Q: The target is a bacterial NIF system FeS cluster assembly NifU C-terminal domain-containing protein: MNNEIVQKIKDTIEKTRFILQQDGGDIEFVDYKDGIVYVKMQGACVGCSAMNVTLYDGIESILIAEVPEVIGVEPV

The starting nanobody is: QLQLVESGGGLVQAGGSMRLSCAASRNTIDAVMGWHRQAPGKQRELVAKIDGDVPGYADSVKGRFTISRDNTKNTVYLQMNSLKVEDTAVYYCAAYFPSERDLYWGQGTQVTVSS

Structure prediction before any mutation:
């Protein structure tokens, strides 16, 4: 059950990693609970405002659109 | 502060239909609205969401459940058709505001599907 949802999330993240890499970062799946995907952001500017914009305007929008079981994304 | 109040739950026979409502105390136009459920002894799972006017459904309910929203009433609905005993759960309304990273929950409404 959770494995299928998590795999969809991981597959979607993989397809969109190039967006973060263009901004000098990367992303790692950590957990999924109650519709929220928890991720660890990687790169030179971890926690900076550029990373947060990429997370919420890019990856979050794509995950919500592509994975029915996702309502949001949060950094850890 | 946001309050979410679910209504419409109760007892229904398998194969039947039921409509849940979730009234919000303020505007939720910027939120991803969702219906989650928790059956006894199971983890809470998302069954339906709506982002703007775009719905999404878990595989277990796709084709049977329909989520909709009326922004003029700050209300989200879940139409549940072809109900199965496995749909028995407490159903929770949730609102996630991406800009604020706030997640709000209702208190839940019981849906019991009898054979």
């Amino acid at each position: 059950m959770n494995n299928e949802i998590v795999q969809k999330i991981k597959d979607t993240i993989e397809k969109t990693r190039f967006i973060l890499q263009q901004d000098g970062g990367d992303i790692e799946f950590v957990d999924y609970k109650d519709g929220i995907v928890y991720v660890k952001m990687q790169g030179a500017c971890v926690g900076c405002s550029a990373m947060n914009v990429t997370l919420y305007d890019g990856i979050e929008s794509i995950l919500i659109a592509e994975v029915p079981e996702v309502i949001g994304v949060e950094p850890v | 502060q946001l309050q979410l109040v679910e209504s419409g739950g109760g007892l229904v026979q398998a194969g039947g239909s039921m409509r849940l409502s979730c009234a919000a105390s303020r505007n939720t136009i910027d939120a991803v609205m969702g219906w989650h459920r928790q059956a006894p002894g199971k983890q809470r799972e998302l069954v339906a969401k709506i982002d703007g006017d775009v719905p999404g459904y878990a595989d277990s309910v796709k084709g049977r459940f329909t989520i909709s929203r009326d922004n003029t009433k700050n209300t989200v609905y879940l139409q549940m058709n072809s109900l199965k005993v496995e749909d028995t759960a407490v159903y929770y309304c949730a609102a996630y505001f991406p800009s604020e990273r706030d997640l709000y929950w209702g208190q839940g409404t019981q849906v019991t599907v009898s054979s």

A: Every structure and every effect on binding discussed here is computed rather than measured.

Q: With residues numbered sequentially along each chain, what do the nanobody swaps M33V and D51T do?

A: Predicted affinity increases, and this variant becomes the parent for further swaps. Position 33 in CDR1 has no steady target contact either way. In CDR2, D51 rests against target I64, which threonine only grazes. Elsewhere, binder Y96 trades a hydrogen bond to target E60 for packing on E74, and binder D59 is no longer near the like charge of target E69. Less repulsion from this acidic surface may help, but neither swap can be credited alone.

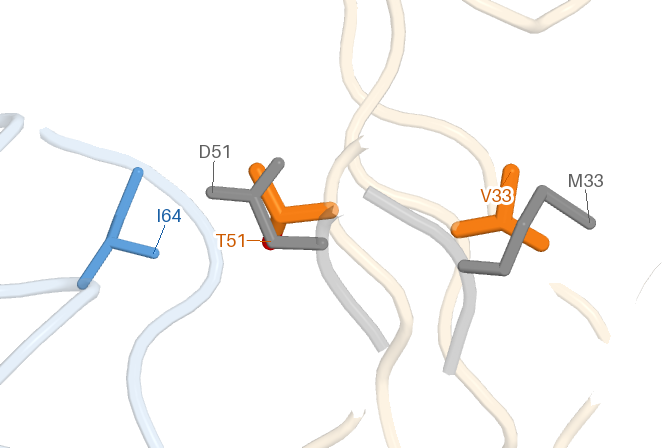
D51T and M33V are shown with target I64, with old side chains gray, new ones orange and target residues blue. These views use one predicted model apiece and draw its polar contacts as dashes; the discussion ignores those that don't recur across predictions.

Q: What about I29E, T51S and Y96L?

A: Predicted binding is far weaker, and the variant cannot be placed reliably on the target. Binder I29 and T51 make little or no contact in the parent. Y96 in CDR3, however, lies against target I36, I71, G72 and E74, and hydrogen-bonds to E74 and the V73 backbone. Leucine lacks both its ring and its hydroxyl, making that swap the likeliest cause.

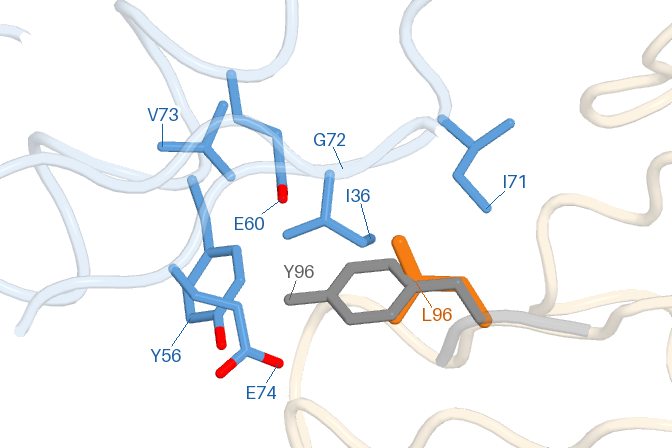
Y96L is overlaid on the parent's pose near target I36, I71 and E74.

Q: And K49E, Y96L and S99N?

A: This is a much poorer predicted binder, with no dependable pose. In the parent, K49 in CDR2 hydrogen-bonds to the backbone of target I64, V67, P68 and V70, where a helix gives way to a loop. Lysine's positive tip suits backbone carbonyls, which glutamate would probably repel. Binder S99 only brushes target Y56, but the loss of binder Y96 could share the blame.

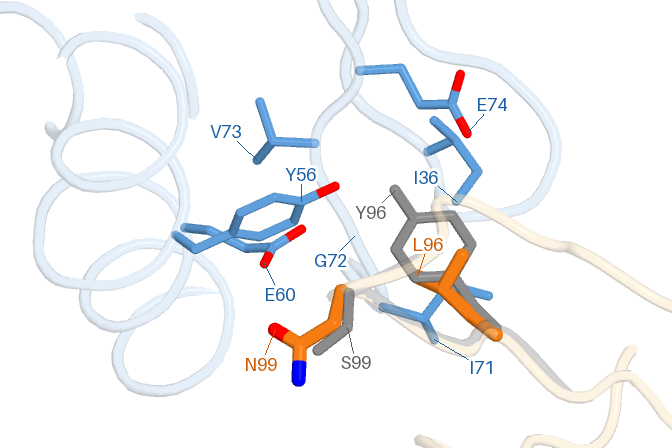
Y96L and S99N are overlaid on the parent's pose near target Y56, I71 and E74.

Q: How do A58K, Y96L and S99V fare?

A: They come out far behind in the prediction, and the binding mode is uncertain. The parent's A58 and S99 just graze target E69 and Y56, respectively, so suspicion again falls on the lost tyrosine contacts.

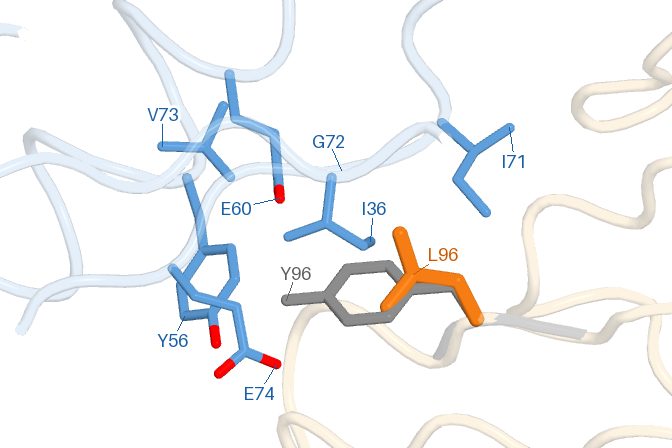
Y96L is laid onto the parent's pose beside target I36, G72 and V73.

Q: What happens with K49I, Y96V and P98M?

A: Predicted affinity decreases sharply, and no convincing complex forms. Isoleucine cannot supply the lysine's hydrogen bonds, valine is much shorter than tyrosine, and methionine replaces a CDR3 proline that leans on target Y56. Any of these could matter.

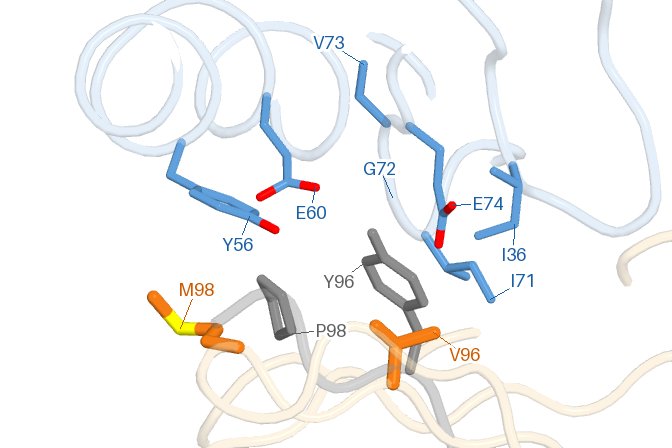
Y96V and P98M are laid onto the parent's pose beside target Y56, I71 and E74.

Q: What if Y96L is paired with T28I?

A: The variant is predicted to bind far more weakly, again without a reliable pose. Binder T28 in CDR1 has no lasting target contact, which suggests that leucine is a poor substitute for tyrosine in this version of CDR3.

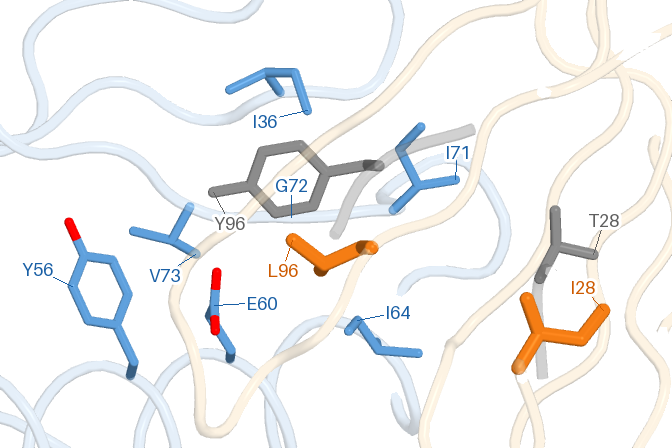
Y96L and T28I are shown with target I36, Y56, I64 and I71.

Q: And Y96L paired with P98G?

A: Predicted binding is about the same, so the parent stays. L96 only skims target I36, E60, I71 and G72, and G98 gives up the proline's contact with target Y56. Yet binder R101 leaves target P75 and gains a salt bridge to E60 and a hydrogen bond to the V73 backbone. Flexible glycine may let CDR3 rearrange so that the arginine makes up for the missing tyrosine.

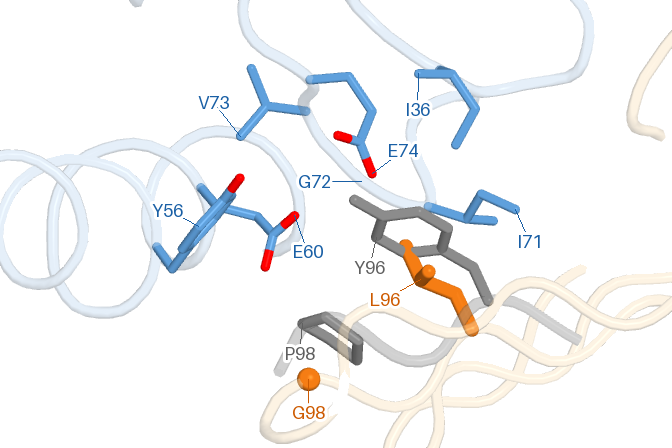
Y96L and P98G are shown with target Y56, E60 and V73.

Q: What do Y96L, P98G and E100S do together?

A: Predicted binding is far stronger, and all three swaps pass into the new parent. L96 settles against target I71, while binder R101 forms salt bridges with target E60 and E74 and hydrogen-bonds to the V73 backbone. Only E100S separates this variant from the previous one, so it makes the difference in this setting, although neither residue at 100 steadily touches the target. Removing a negative charge beside the arginine plausibly helps it engage the acidic patch.

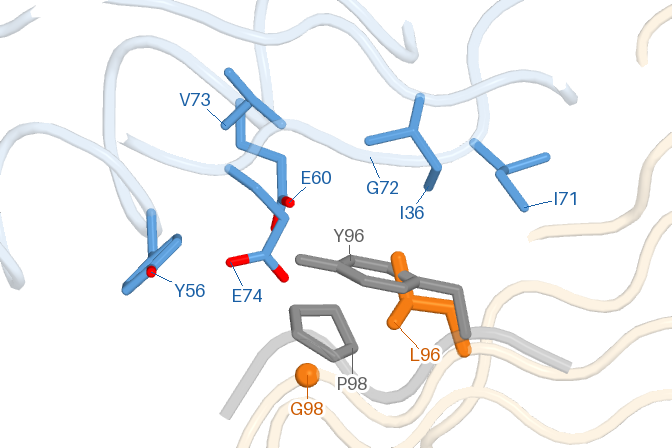
Y96L and P98G appear with target E60, I71 and E74.

Q: How do I29E and T51S behave on this parent?

A: Predicted affinity is essentially unchanged, and neither is kept. Position 29 stays off the interface, and serine grazes target I64 as threonine does. Binder Q43 loses a hydrogen bond to the backbone of target M1 at no evident cost.

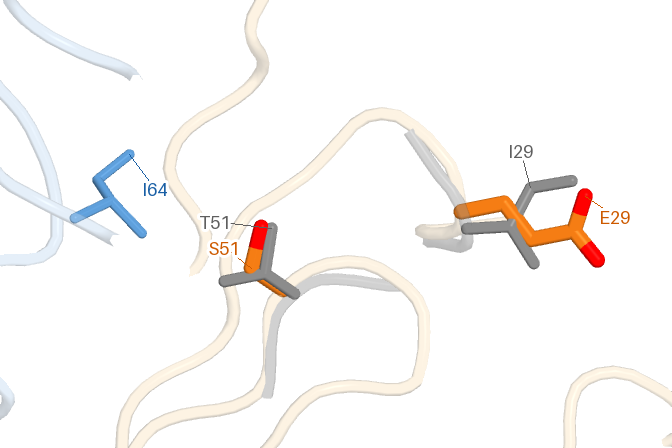
T51S and I29E are shown with target I64.

Q: What about L96R, S99K and S100Y?

A: That variant comes out far behind in the prediction. R96 contacts target I36 and G72, pairs with E60 and hydrogen-bonds to the V73 backbone, but binder R101 loses its links to target E60, V73 and E74. Positions 99 and 100 still make no steady contact. The new arginine seems to compete for the same site, so its attractive contacts may come at the expense of better ones.

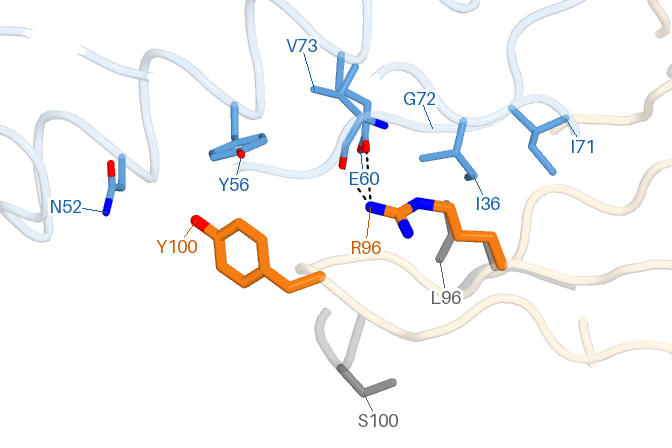
L96R and S100Y are shown with target I36, E60, G72 and V73.

Q: And A58Y, L96K and R101N?

A: It is a far poorer predicted binder, and its placement is unresolved. Asparagine is short and neutral, so it cannot reproduce R101's salt bridges. Lysine also puts a charge where leucine meets target I71, and tyrosine adds bulk near target E69. Their effects cannot be separated.

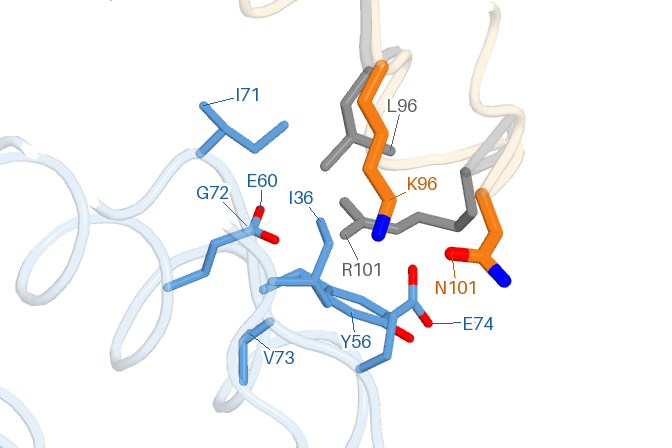
L96K and R101N are overlaid on the parent's pose near target E60, I71 and E74.

Q: What comes of V32Y and K49V?

A: Predicted affinity decreases steeply, leaving no trustworthy pose. Both original residues lie against target I71. Tyrosine may be too large for that spot in CDR1, and valine's side chain cannot hydrogen-bond to the target loop.

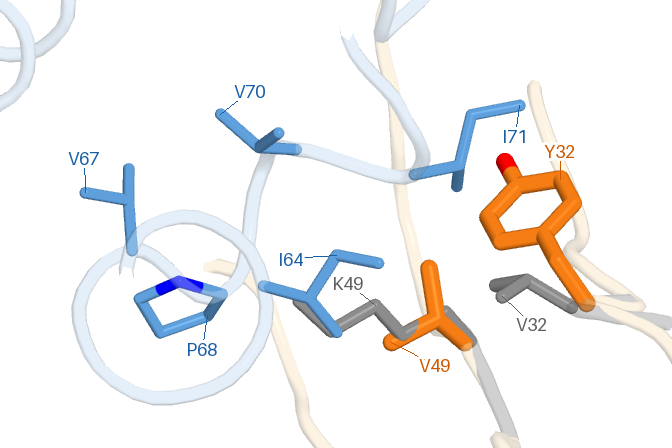
K49V and V32Y are laid onto the parent's pose beside target P68, V70 and I71.

Q: How about V33M, L96R and S100E?

A: The variant is predicted to bind much more weakly and has no well-defined pose. It replaces leucine's nonpolar contact on target I71 with a charged side chain and restores the acid beside binder R101. Earlier variants cast doubt on both moves, though the methionine, at a position without steady contact, may also contribute.

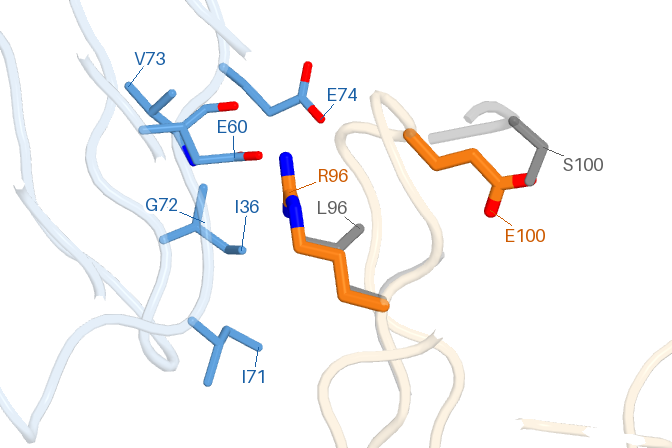
L96R and S100E are overlaid on the parent's pose near target E60, I71 and E74.

Q: What do T51S and D102E change?

A: The prediction puts them about level with the parent, which is retained. Both swaps are conservative: position 51 still just brushes target I64, and position 102 in CDR3 keeps its charge without engaging the target.

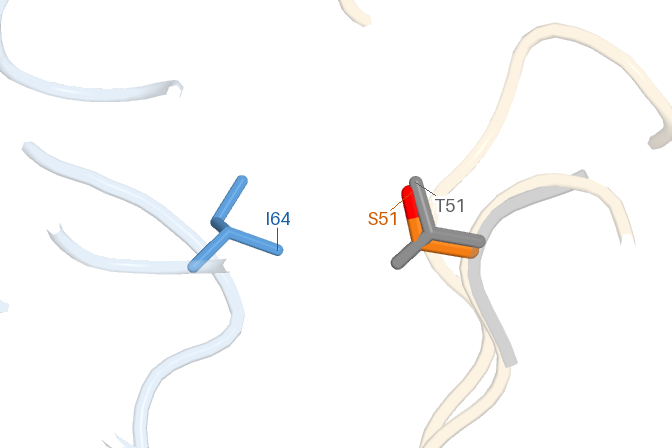
T51S is shown with target I64.

Q: And K49Q, T51D and Y57F?

A: Predicted binding is much weaker, with no reliable arrangement of the two proteins. Glutamine can donate hydrogen bonds but lacks lysine's charge and reach, which the target loop may require. The other two CDR2 positions touch target I64 and P68 only lightly, although aspartate also brings back a negative charge.

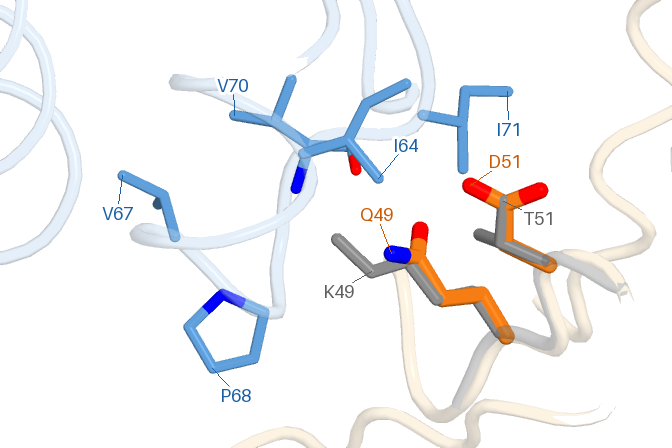
K49Q and T51D are laid onto the parent's pose beside target I64, V67, P68 and V70.

Q: What happens with T28I, T51S and Y57V?

A: This variant is predicted to bind more tightly and becomes the parent. The swapped residues' own contacts do not explain it: position 28 stays out of contact, while 51 and 57 still graze target I64 and P68. Elsewhere, binder K49 gains packing on target I64, and binder D59 gains a salt bridge with target K8 and a backbone hydrogen bond to E69. A smaller residue at 57 might let this stretch settle closer, but no variant isolates that swap.

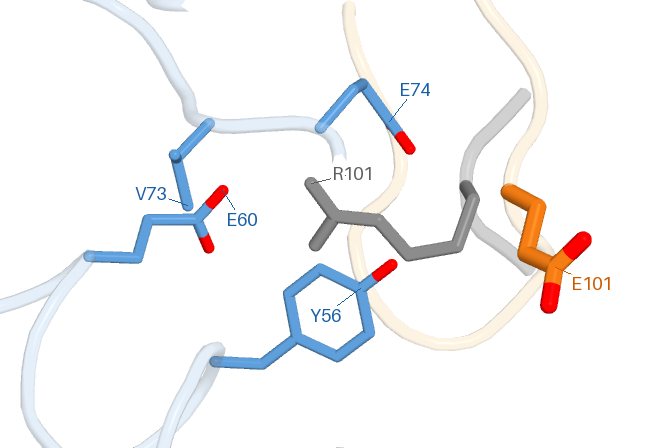
R101E is overlaid on the parent's pose near target Y56, E60 and E74.

Q: Taking the parent as it stands just before those three swaps, what do Y57I and R101E, which precede them, do?

A: Predicted affinity decreases greatly, and the pose is uncertain. Position 57 only brushes target P68, whereas R101E puts a negative charge opposite target E60 and E74, probably turning attraction into repulsion. Neither swap is carried into the T28I, T51S and Y57V variant.

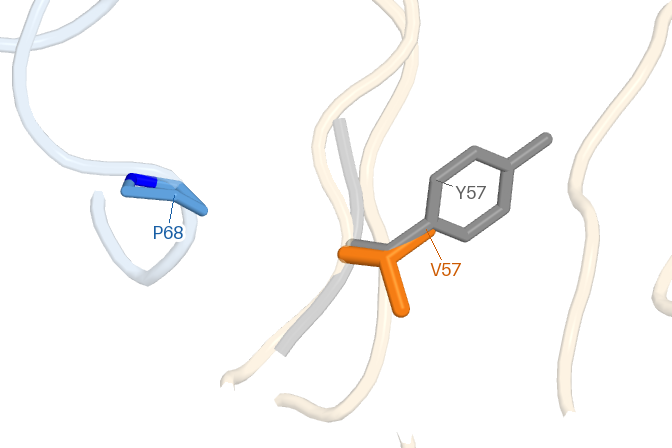
Y57V is shown with target P68.

Q: On that newer parent, what about A58R and R101I?

A: They come out far behind in the prediction, without a credible pose. Isoleucine cannot make R101's salt bridges or its hydrogen bond. Arginine at 58 might look suited to target E69, but alanine already sits against that residue and room may be short.

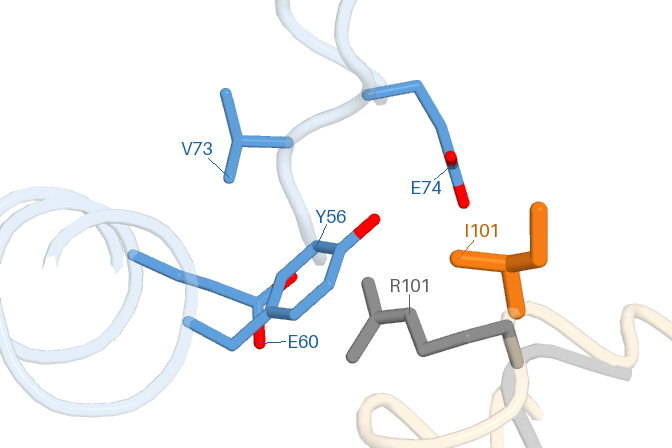
R101I is laid onto the parent's pose beside target Y56, E60 and E74.

Q: Which design is best overall?

A: The one carrying T28I, M33V, D51S, Y57V, Y96L, P98G and E100S is a far better predicted binder than the start, with a confidently modelled interface: QLQLVESGGGLVQAGGSMRLSCAASRNIIDAVVGWHRQAPGKQRELVAKISGDVPGVADSVKGRFTISRDNTKNTVYLQMNSLKVEDTAVYYCAALFGSSRDLYWGQGTQVTVSS

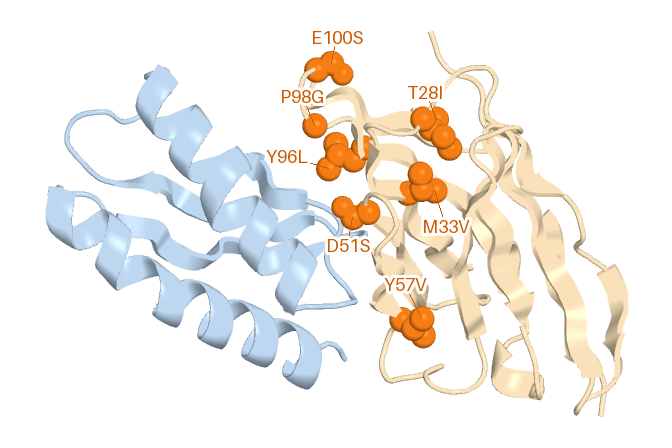
The final complex shows the target in pale blue and the binder in pale orange, with side chains that differ from the start as orange spheres.

Q: What does this target want from a binder?

A: The predictions favor lysine at 49, addressing the target backbone from I64 to V70, and arginine at 101, lying on target Y56 and bridging E60 and E74. Every variant replacing either falls far behind, though always alongside other swaps. They also favor modest nonpolar side chains at binder 32, 46 and 96 around target I71. In the framework, H36, R44 and W105 meet target D34, and binder D59 pairs with target K8.

In CDR3, leucine at 96 is favored together with glycine at 98 and serine at 100. The predictions argue against shrinking Y96 while P98 remains, placing a rival positive charge at 96, or putting an acid at 49, 100 or 101.